Mutations in a minibinder against a Providencia CoA ester lyase

The target was a CoA ester lyase from Providencia.

Target sequence: MRSKLFVPASRPELYRKALTSASDSVSFDLEDAVKPEDRPEARKFLSQFLDQIPLNSQSQTKDLIVRINSLESDDIRADLQVAVHPNIQIINLPKVESKEQIIELAERINVIAAKKGLKNKLAILGTIETPKGLRNAHEIAGSSEQLVALQLGFGDLLAPFNITTTDMSIRQYIRLQLKMAAAEHQLAVWDSAWPDIHDSEGFIADAQAAKNLGYTGKSCIHPTQIVLANRIFMPTEQEVEQALAIIGTAKNSQHGASQYQGKMIDAPYLAQAYAVVEQIKKYQQKEVE

Starting binder sequence: MRSYAREFATQFFKRLLARRGLYSEENMEKIEEIIDKEFDNEEYSENQTLFKAFDEVFKLLEK

Modelled complex:
């Protein structure tokens, strides 16, 4: 996933535009973008829309995500009944602070999925956007096999504590810290939104900084940001060439250790090469169909 | 002696299945059988074993 487009679930007039957009994923928000009193109607809009999507017509390359409310909220039961759906790939839990939250969510998702006859387990996206969540990120990252990525949220992490949100050295320090937690458990990391929709140069610089730290995608809050994210988070021709060379070297290794450019090929290095090839296959197929 | 590489490969595909919306007990059993078969065969170097395991699992996922 290179781009994730946010859509308030209370805005059903945006659903089709988001679904047909160039984003790699769409996140339907039932949480902070929706006032508590509007959530019952937003769930109705989203449920009706998801039921209208034919199961055999979905894009295999576009992920549909629902951001639910907290496990302690009055909304959680109703949110999960909507979010656990054949057309949803990922459930996003905001403000994750503990591994126990992810474990509980996975269990509740799996119970509902079984009752609905869903064969595959839904993926979980955990948002790290509090000091406690950041401190516990290593533990959170190892919590469940259904947790596939960590989402960084700079706004909620920094602004309440009067920490400058635009300072690049602060952002890179935090990005690296979260990346290390995710890397221990082979999770993807997805970058925080850029809130100024009129600042394309700022978006590009911020996304490139995240890519340099191994982030694979970025949240988009406006369609103009989608094409920028898709371009920046695409593997370069050099990255693809290197990945293919690493795989070919490992293929031809009959005895002993093998090397590429003076580096030993091991499981992490080979896995990184296959990850690059997988990304290219996924995105090139979107261009064909 | 190859337990680290085997565990790394297994974890890699668990995450990949989950990202693709294909994670299930059944799918993991199929993948683990392939990985175990390749790693139980000690005729090859660790890198060749990793390549064979990755190649066979990706062939399976294309079906």
């Amino acid at each position: 996933m290179r781009s994730k487009l946010f859509v308030p679930a209370s805005r059903p007039e945006l659903y089709r535009k988001a679904l047909t957009s160039a984003s790699d994923s769409v996140s339907f928000d039932l949480e902070d973008a929706v006032k508590p009193e509007d959530r019952p109607e937003a769930r109705k809009f989203l449920s009706q829309f998801l039921d209208q999507i034919p199961l055999n017509s979905q894009s295999q390359t576009k992920d549909l995500i629902v951001r639910i409310n907290s496990l302690e909220s009055d909304d959680i039961r109703a949110d999960l009944q909507v979010a656990v759906h054949p057309n949803i790939q990922i459930i996003n839990l905001p403000k994750v602070e503990s591994k126990e939250q992810i474990i509980e969510l996975a269990e509740r998702i799996n119970v509902i999925a079984a009752k609905k006859g869903l064969k595959n387990k839904l993926a979980i996206l955990g948002t790290i956007e509090t000091p406690k969540g950041l401190r516990n990120a290593h533990e959170i990252a190892g919590s469940s096999e259904q947790l596939v990525a960590l989402q960084l949220g700079f706004g909620d992490l920094l602004a309440p504590f009067n920490i400058t949100t635009t300072d690049m050295s602060i952002r890179q320090y935090i990005r690296l810290q979260l990346k290390m937690a995710a890397a221990e458990h082979q999770l993807a990391v997805w970058d925080s939104a850029w809130p100024d929709i009129h600042d394309s140069e700022g978006f590009i610089a911020d996304a490139q900084a995240a890519k340099n730290l191994g982030y694979t995608g970025k949240s988009c809050i406006h369609p103009t940001q989608i094409v920028l994210a898709n371009r920046i988070f695409m593997p370069t021709e050099q990255e693809v060439e290197q990945a293919l060379a690493i795989i070919g070297t490992a293929k031809n290794s009959q005895h002993g250790a093998s090397q590429y450019q003076g580096k030993m090929i091991d499981a992490p290095y080979l896995a990184q090469a296959y990850a690059v090839v997988e990304q290219i296959k996924k995105y090139q197929q979107k261009e064909v169909e | 002696m190859r337990s680290y590489a085997r565990e790394f490969a297994t974890q890699f595909f668990k995450r990949l299945l989950a990202r693709r919306g294909l994670y299930s007990e059944e799918n993991m059993e199929k993948i683990e059988e392939i990985i175990d078969k390749e790693f139980d065969n000690e005729e090859y170097s660790e890198n060749q074993t990793l390549f064979k395991a990755f190649d066979e699992v990706f062939k399976l996922l294309e079906k």

All structures and binding effects described here came from computation rather than measurement.

The first trial changed Arg15 to Asn in the binder's first helix, and predicted target engagement was comparable to that of the starting design. The arginine had hydrogen-bonded to the target backbone at Ser144, Leu147 and His185 and rested against Gln186 and Leu187. The shorter, neutral asparagine kept the bond to His185 and found the backbone of Gln186, while binder Phe12 gained contact with target Ala275. These contacts may have offset the lost reach. The starting design remained the incumbent, the best design so far and the basis for the next trial.

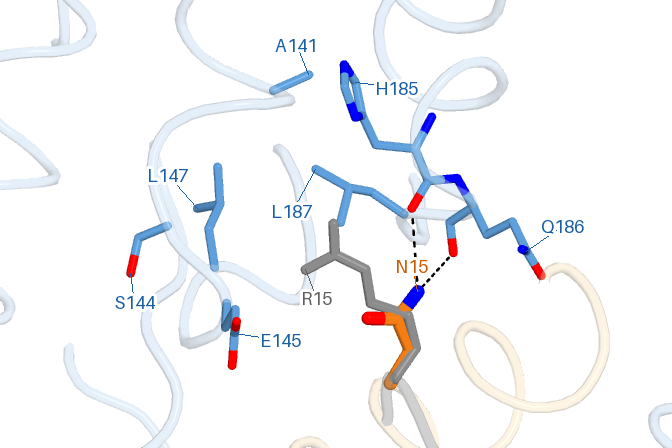
Arg15 to Asn near target Ser144, Leu147, His185 and Gln186, with the old side chain in gray, the new one in orange and target residues in blue. In every panel, a dashed line is a polar contact in that particular model; the text goes by what most predictions agree on, which may be fewer bonds.

With Ala18 to Arg, also in the first helix, the binder was expected to bind far less tightly. The alanine had only grazed target Ala123, Glu145 and Val148, and the variant could not be placed reliably on the target. A long, charged side chain may have been hard to accommodate beside the nonpolar Ala123 and Val148, despite the nearby glutamate.

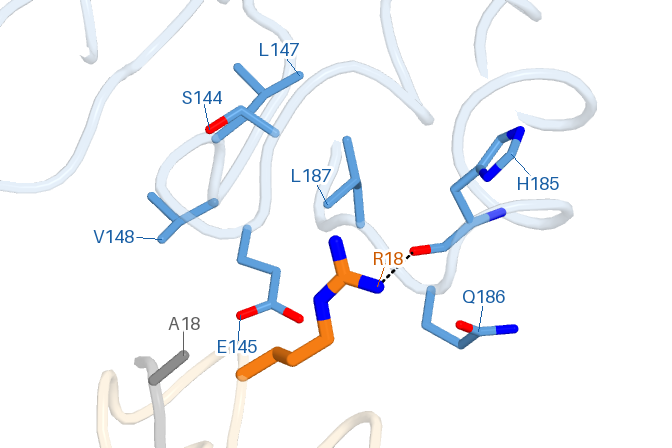
Ala18 to Arg, shown with target Glu145, Leu147 and Val148.

The predicted effect of Arg15 to Gln was strongly negative. No dependable bound structure emerged to show what became of the arginine's bonds to the target backbone. Glutamine carries the same amide as the tolerated asparagine and is just one methylene longer, so loss of charge alone could not account for the result.

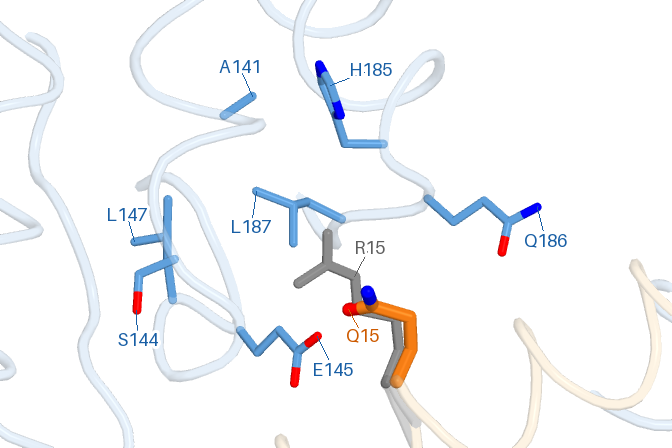
Arg15 to Gln, shown with target Ser144, Leu147, His185 and Gln186.

Ser45 to Asp, in the loop before the binder's third helix, sharply reduced predicted engagement relative to the incumbent. The serine had hydrogen-bonded to target Ser253, whereas the variant's placement was uncertain. Aspartate adds a negative charge and cannot donate a hydrogen bond as a hydroxyl can, either of which could have mattered beside this target loop.

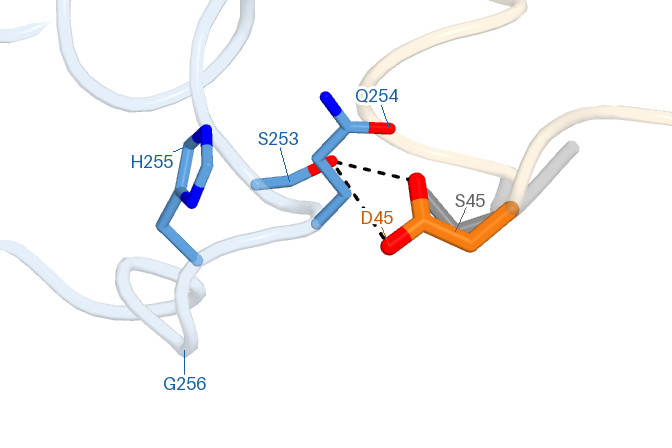
Ser45 to Asp beside the target loop from Ser253 to Gly256.

With Gln11 to Lys in the first helix, the binder was expected to bind about as tightly as the incumbent. Both side chains lay against target Gln186, and binder Phe12 gained a backbone hydrogen bond to that residue. The contact seemed to accept either long polar side chain, and the mutation was not kept.

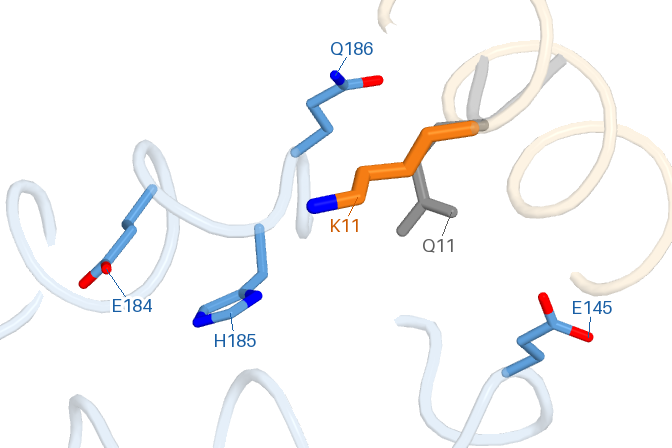
Gln11 to Lys, shown with target Glu145, His185 and Gln186.

The computed effect of Gly21 to Ala, in the loop after the first helix, was neutral. The backbone hydrogen bond to target Asn120 survived, and the added methyl group touched target Gln89. There appeared to be room for a small side chain but little to gain from it, and the incumbent stood.

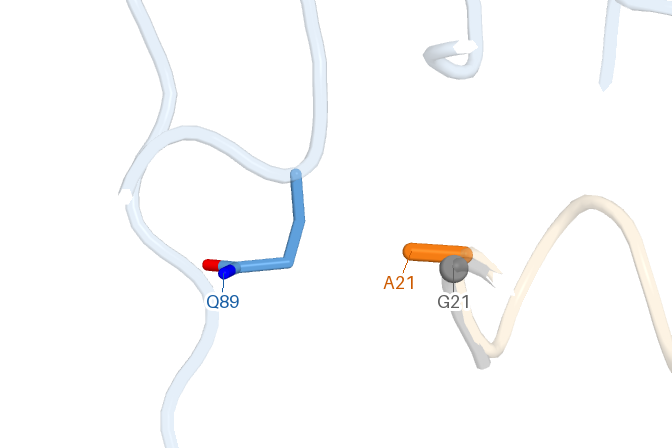
Gly21 to Ala beside target Gln89.

Phe8 to Val in the first helix, combined with Phe51 to Tyr in the third, improved predicted engagement. The smaller valine kept the nonpolar contacts with target Ala267 and Pro268 but no longer reached Gln186. The tyrosine stayed against target Ile247 and Lys251 and left Ala250. Elsewhere, binder Phe12 gained target Tyr274 and Ala275, and binder Asn47 gained Ala250. Binder Gln11 and Arg15 stopped packing against Gln186, and Arg15 lost its bond to Ser144. The pattern suggested a small shift toward the target helix bearing Tyr274, although neither mutation could be credited alone. This variant became the incumbent.

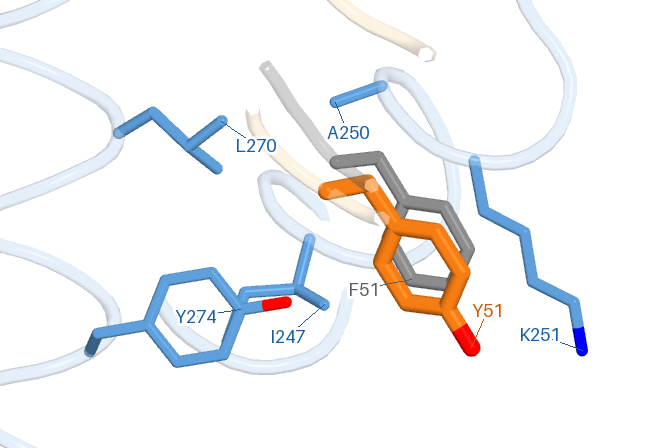
Phe51 to Tyr, shown with target Ile247, Ala250, Lys251 and Tyr274.

With Gln48 to Ser in the third helix, the binder was expected to bind less tightly. The glutamine had lain against target Ser253 and hydrogen-bonded to the backbone of Lys251 and Ser253. The serine merely touched target Gln254, and binder Tyr23 also lost a hydrogen bond to target Glu145. Serine was probably too short to reach the backbone groups that the amide had engaged.

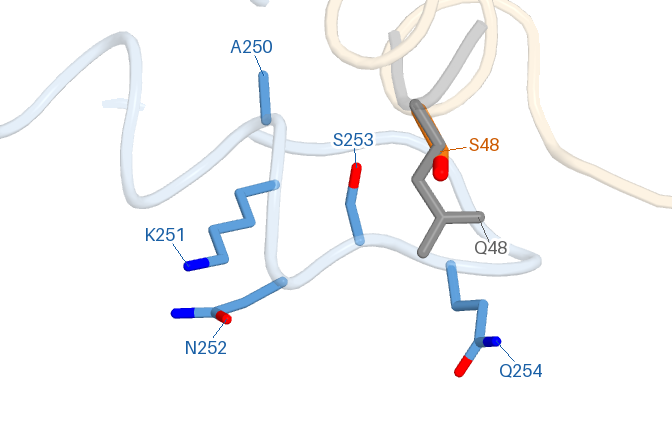
Gln48 to Ser, shown with target Lys251, Ser253 and Gln254.

The predicted effect of Arg20 to Phe, at the end of the first helix, was strongly negative. The arginine had formed a salt bridge with target Glu278, and the variant had no reliable binding geometry. An uncharged aromatic ring cannot replace such an ion pair, which suggested that the salt bridge helped hold the binder in place.

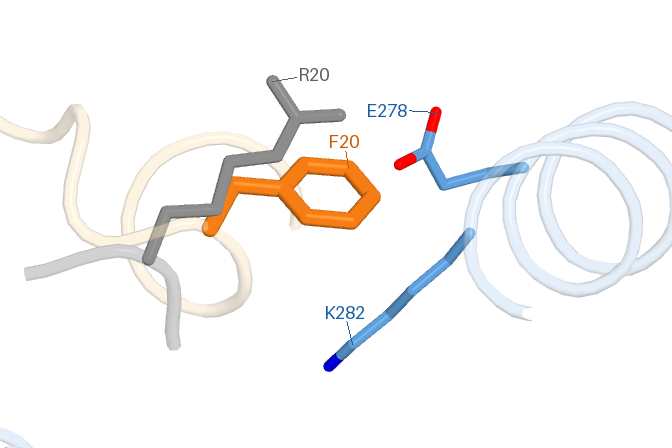
Arg20 to Phe near target Glu278 and Lys282, with the variant superimposed on the earlier design's pose.

Arg15 to Leu together with Ser45 to Leu greatly reduced predicted engagement. In the incumbent, Arg15 bonded to the target backbone at Leu147 and His185, and Ser45 to the backbone of Ser253. The variant's position on the target was uncertain. Leucine side chains cannot form hydrogen bonds, so either mutation, or both, could have been responsible.

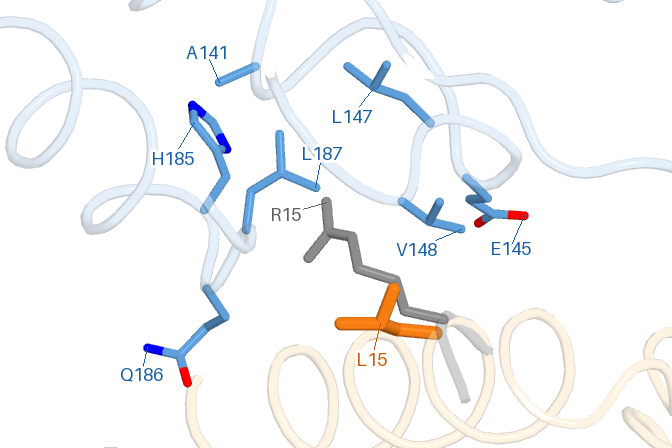
Arg15 to Leu near target Leu147, His185 and Leu187, with the variant overlaid on the earlier design's pose.

With Ala18 to Leu, the binder was expected to bind more tightly. Where the alanine had scarcely reached target Ala123 and Val148, the leucine packed against both, as well as Lys121 and Gln146. Binder Glu62 gained a salt bridge with target Lys281, while binder Arg15 lost its bond to Leu147 and binder Tyr23 drew away from Glu145 and Gln146. A medium-sized nonpolar side chain apparently filled space that alanine left empty, without the charge and length of the arginine tried earlier. The mutation was carried into a new incumbent.

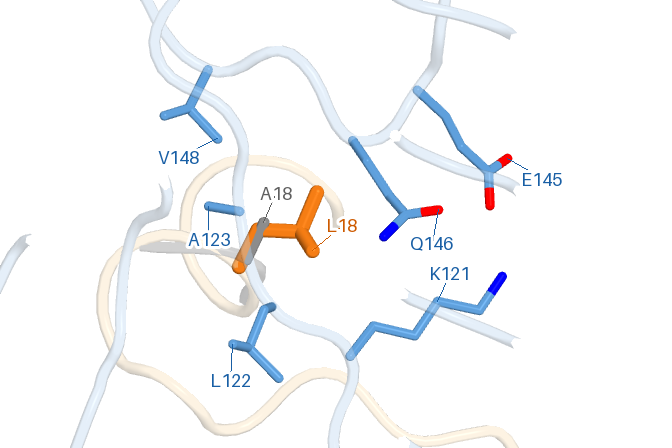
Ala18 to Leu among target Lys121, Ala123, Gln146 and Val148.

The computed effect of Phe12 to Met with Leu16 to Phe, both in the first helix, was strongly negative. The methionine met the same target residues as the ring it replaced, namely Ala271, Tyr274 and Ala275, and position 16 still lay against target Glu278. Binder Arg19 even gained a hydrogen bond to the backbone of target Val148. The contacts therefore did not explain the decline, and the two mutations were not tested separately.

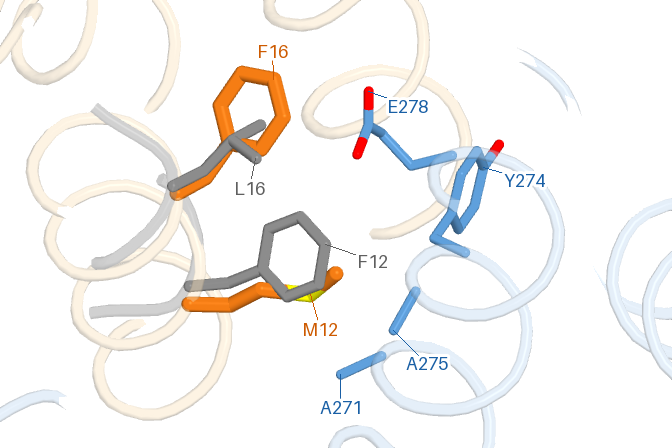
Phe12 to Met and Leu16 to Phe, shown with target Ala271, Tyr274, Ala275 and Glu278.

Asp55 to Glu in the third helix improved predicted engagement over the incumbent. The aspartate had fallen almost short of target Tyr274, whereas the glutamate both packed against it and formed a hydrogen bond with it. Because the charge was unchanged, the gain most likely came from the reach of the extra methylene. This variant became the incumbent.

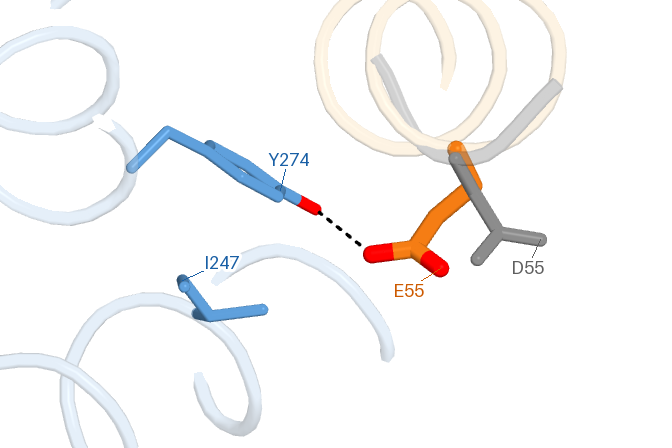
Asp55 to Glu, shown with target Ile247 and Tyr274.

With Lys14 to Arg in the first helix, the binder was expected to bind about as tightly as before. Each residue lay against target Glu145 and formed a salt bridge with it. Either positive group seemed adequate, and the lysine was retained.

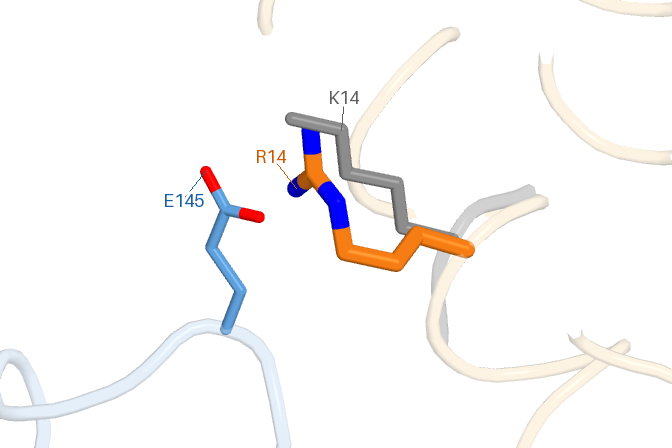
Lys14 to Arg beside target Glu145.

The predicted effect of Val8 to Leu with Arg20 to His was strongly negative. The valine had rested on target Ala267 and Pro268, and the arginine had paired with Glu278, but no trustworthy complex was obtained for the variant. Histidine is shorter than arginine and mostly uncharged at neutral pH, so loss of the salt bridge was a plausible cause, consistent with the result for Arg20 to Phe. A contribution from the leucine could not be excluded.

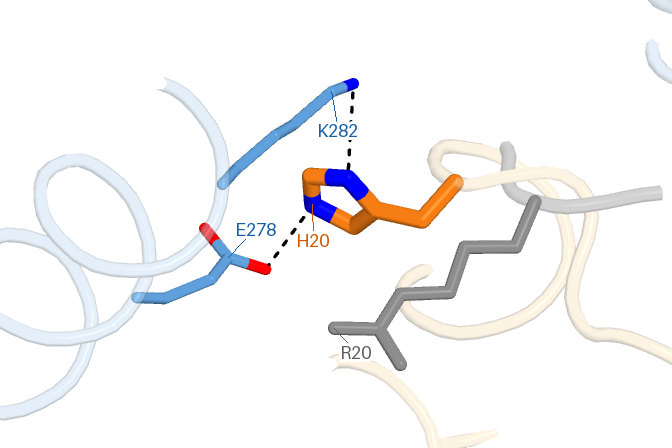
Arg20 to His near target Glu278 and Lys282.

Leu18 to Tyr, combined with Asn47 to Glu in the third helix, reduced predicted engagement. The tyrosine kept target Lys121, Ala123 and Gln146 but exchanged the nonpolar Val148 for Glu145. The glutamate packed against target Ala250 and Ile265, yet lacked the asparagine's hydrogen bonds to Ser258 and the Ile265 backbone. Binder Ser45 gained a bond to target Ser253, and binder Tyr51 touched Ala250. These gains apparently did not compensate for a poorer fit at position 18, the lost bonds at position 47, or both.

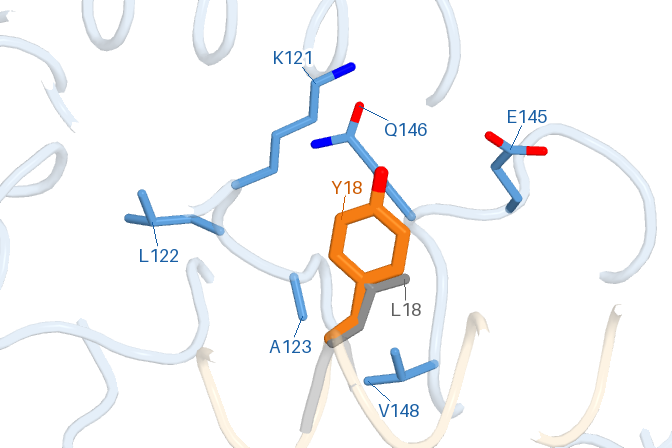
Leu18 to Tyr, shown with target Lys121, Ala123, Glu145, Gln146 and Val148.

With Arg15 to Lys, the binder was expected to bind about as tightly as the incumbent. The arginine had bonded to the backbone of target His185 and rested on Leu187. The lysine instead bonded to the backbone of Glu145 and Leu147 and lay against Val148, while binder Leu18 lost contact with target Lys121. One set of backbone partners appeared to substitute for another, and the arginine stayed.

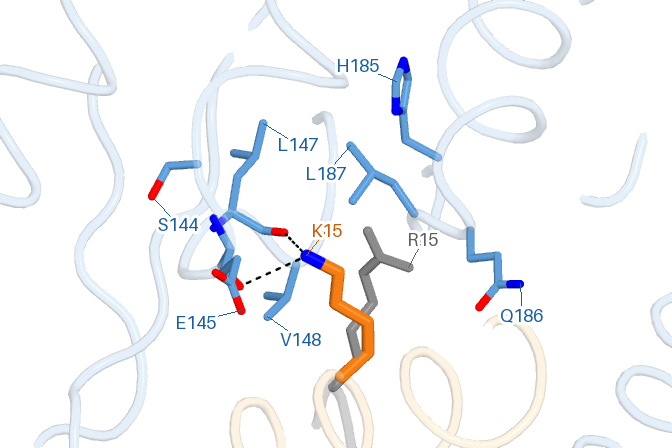
Arg15 to Lys, shown with target Glu145, Leu147, Val148 and His185.

The best design overall carried Phe8 to Val, Ala18 to Leu, Phe51 to Tyr and Asp55 to Glu. It was predicted to bind far better than the starting design, and its interface was modelled with confidence.

Final binder sequence: MRSYAREVATQFFKRLLLRRGLYSEENMEKIEEIIDKEFDNEEYSENQTLYKAFEEVFKLLEK

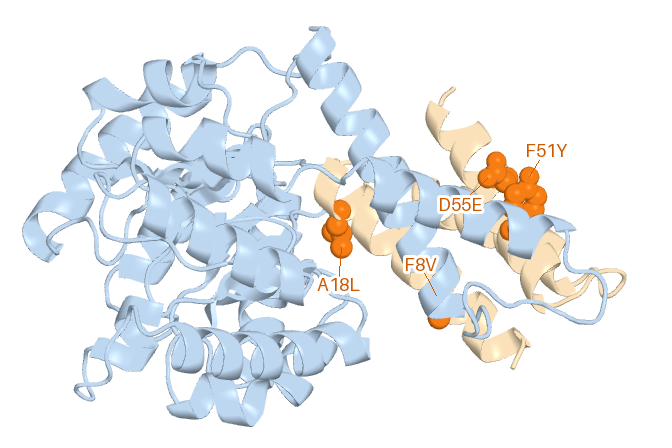
The final complex, with the target in pale blue, the binder in pale orange and the side chains that differ from the starting design as orange spheres.

Taken together, the predictions favored nonpolar and aromatic packing along the target's helices. Binder Tyr4 and Val8 covered target Pro268, binder Leu50 met Ala267 and Leu270, and binder Phe12, Phe54 and Phe58 gathered around Tyr274. Binder Tyr51 lay against target Ile247 and Lys251, although its benefit was seen only together with Val8. Two gains were traced to single mutations, both of which extended a side chain that had hardly reached the target: a nonpolar leucine at binder position 18, against Ala123 and Val148, and a glutamate at position 55, long enough to bond to Tyr274.

Around this packing, the predictions favored arginine at binder position 20 opposite target Glu278, and lysine or arginine at position 14 opposite Glu145. They also favored keeping the neutral hydrogen-bonding residues Ser45, Asn47 and Gln48 against the target stretch from Lys251 to Ile265. Position 15 accepted arginine, lysine or asparagine, each bonding to the target backbone, but not glutamine. The other single changes to avoid were arginine at 18, phenylalanine at 20, aspartate at 45 and serine at 48. The disfavored pairs were Met12 with Phe16, Leu15 with Leu45, Leu8 with His20, and Tyr18 with Glu47, in which the share of each mutation remained unresolved.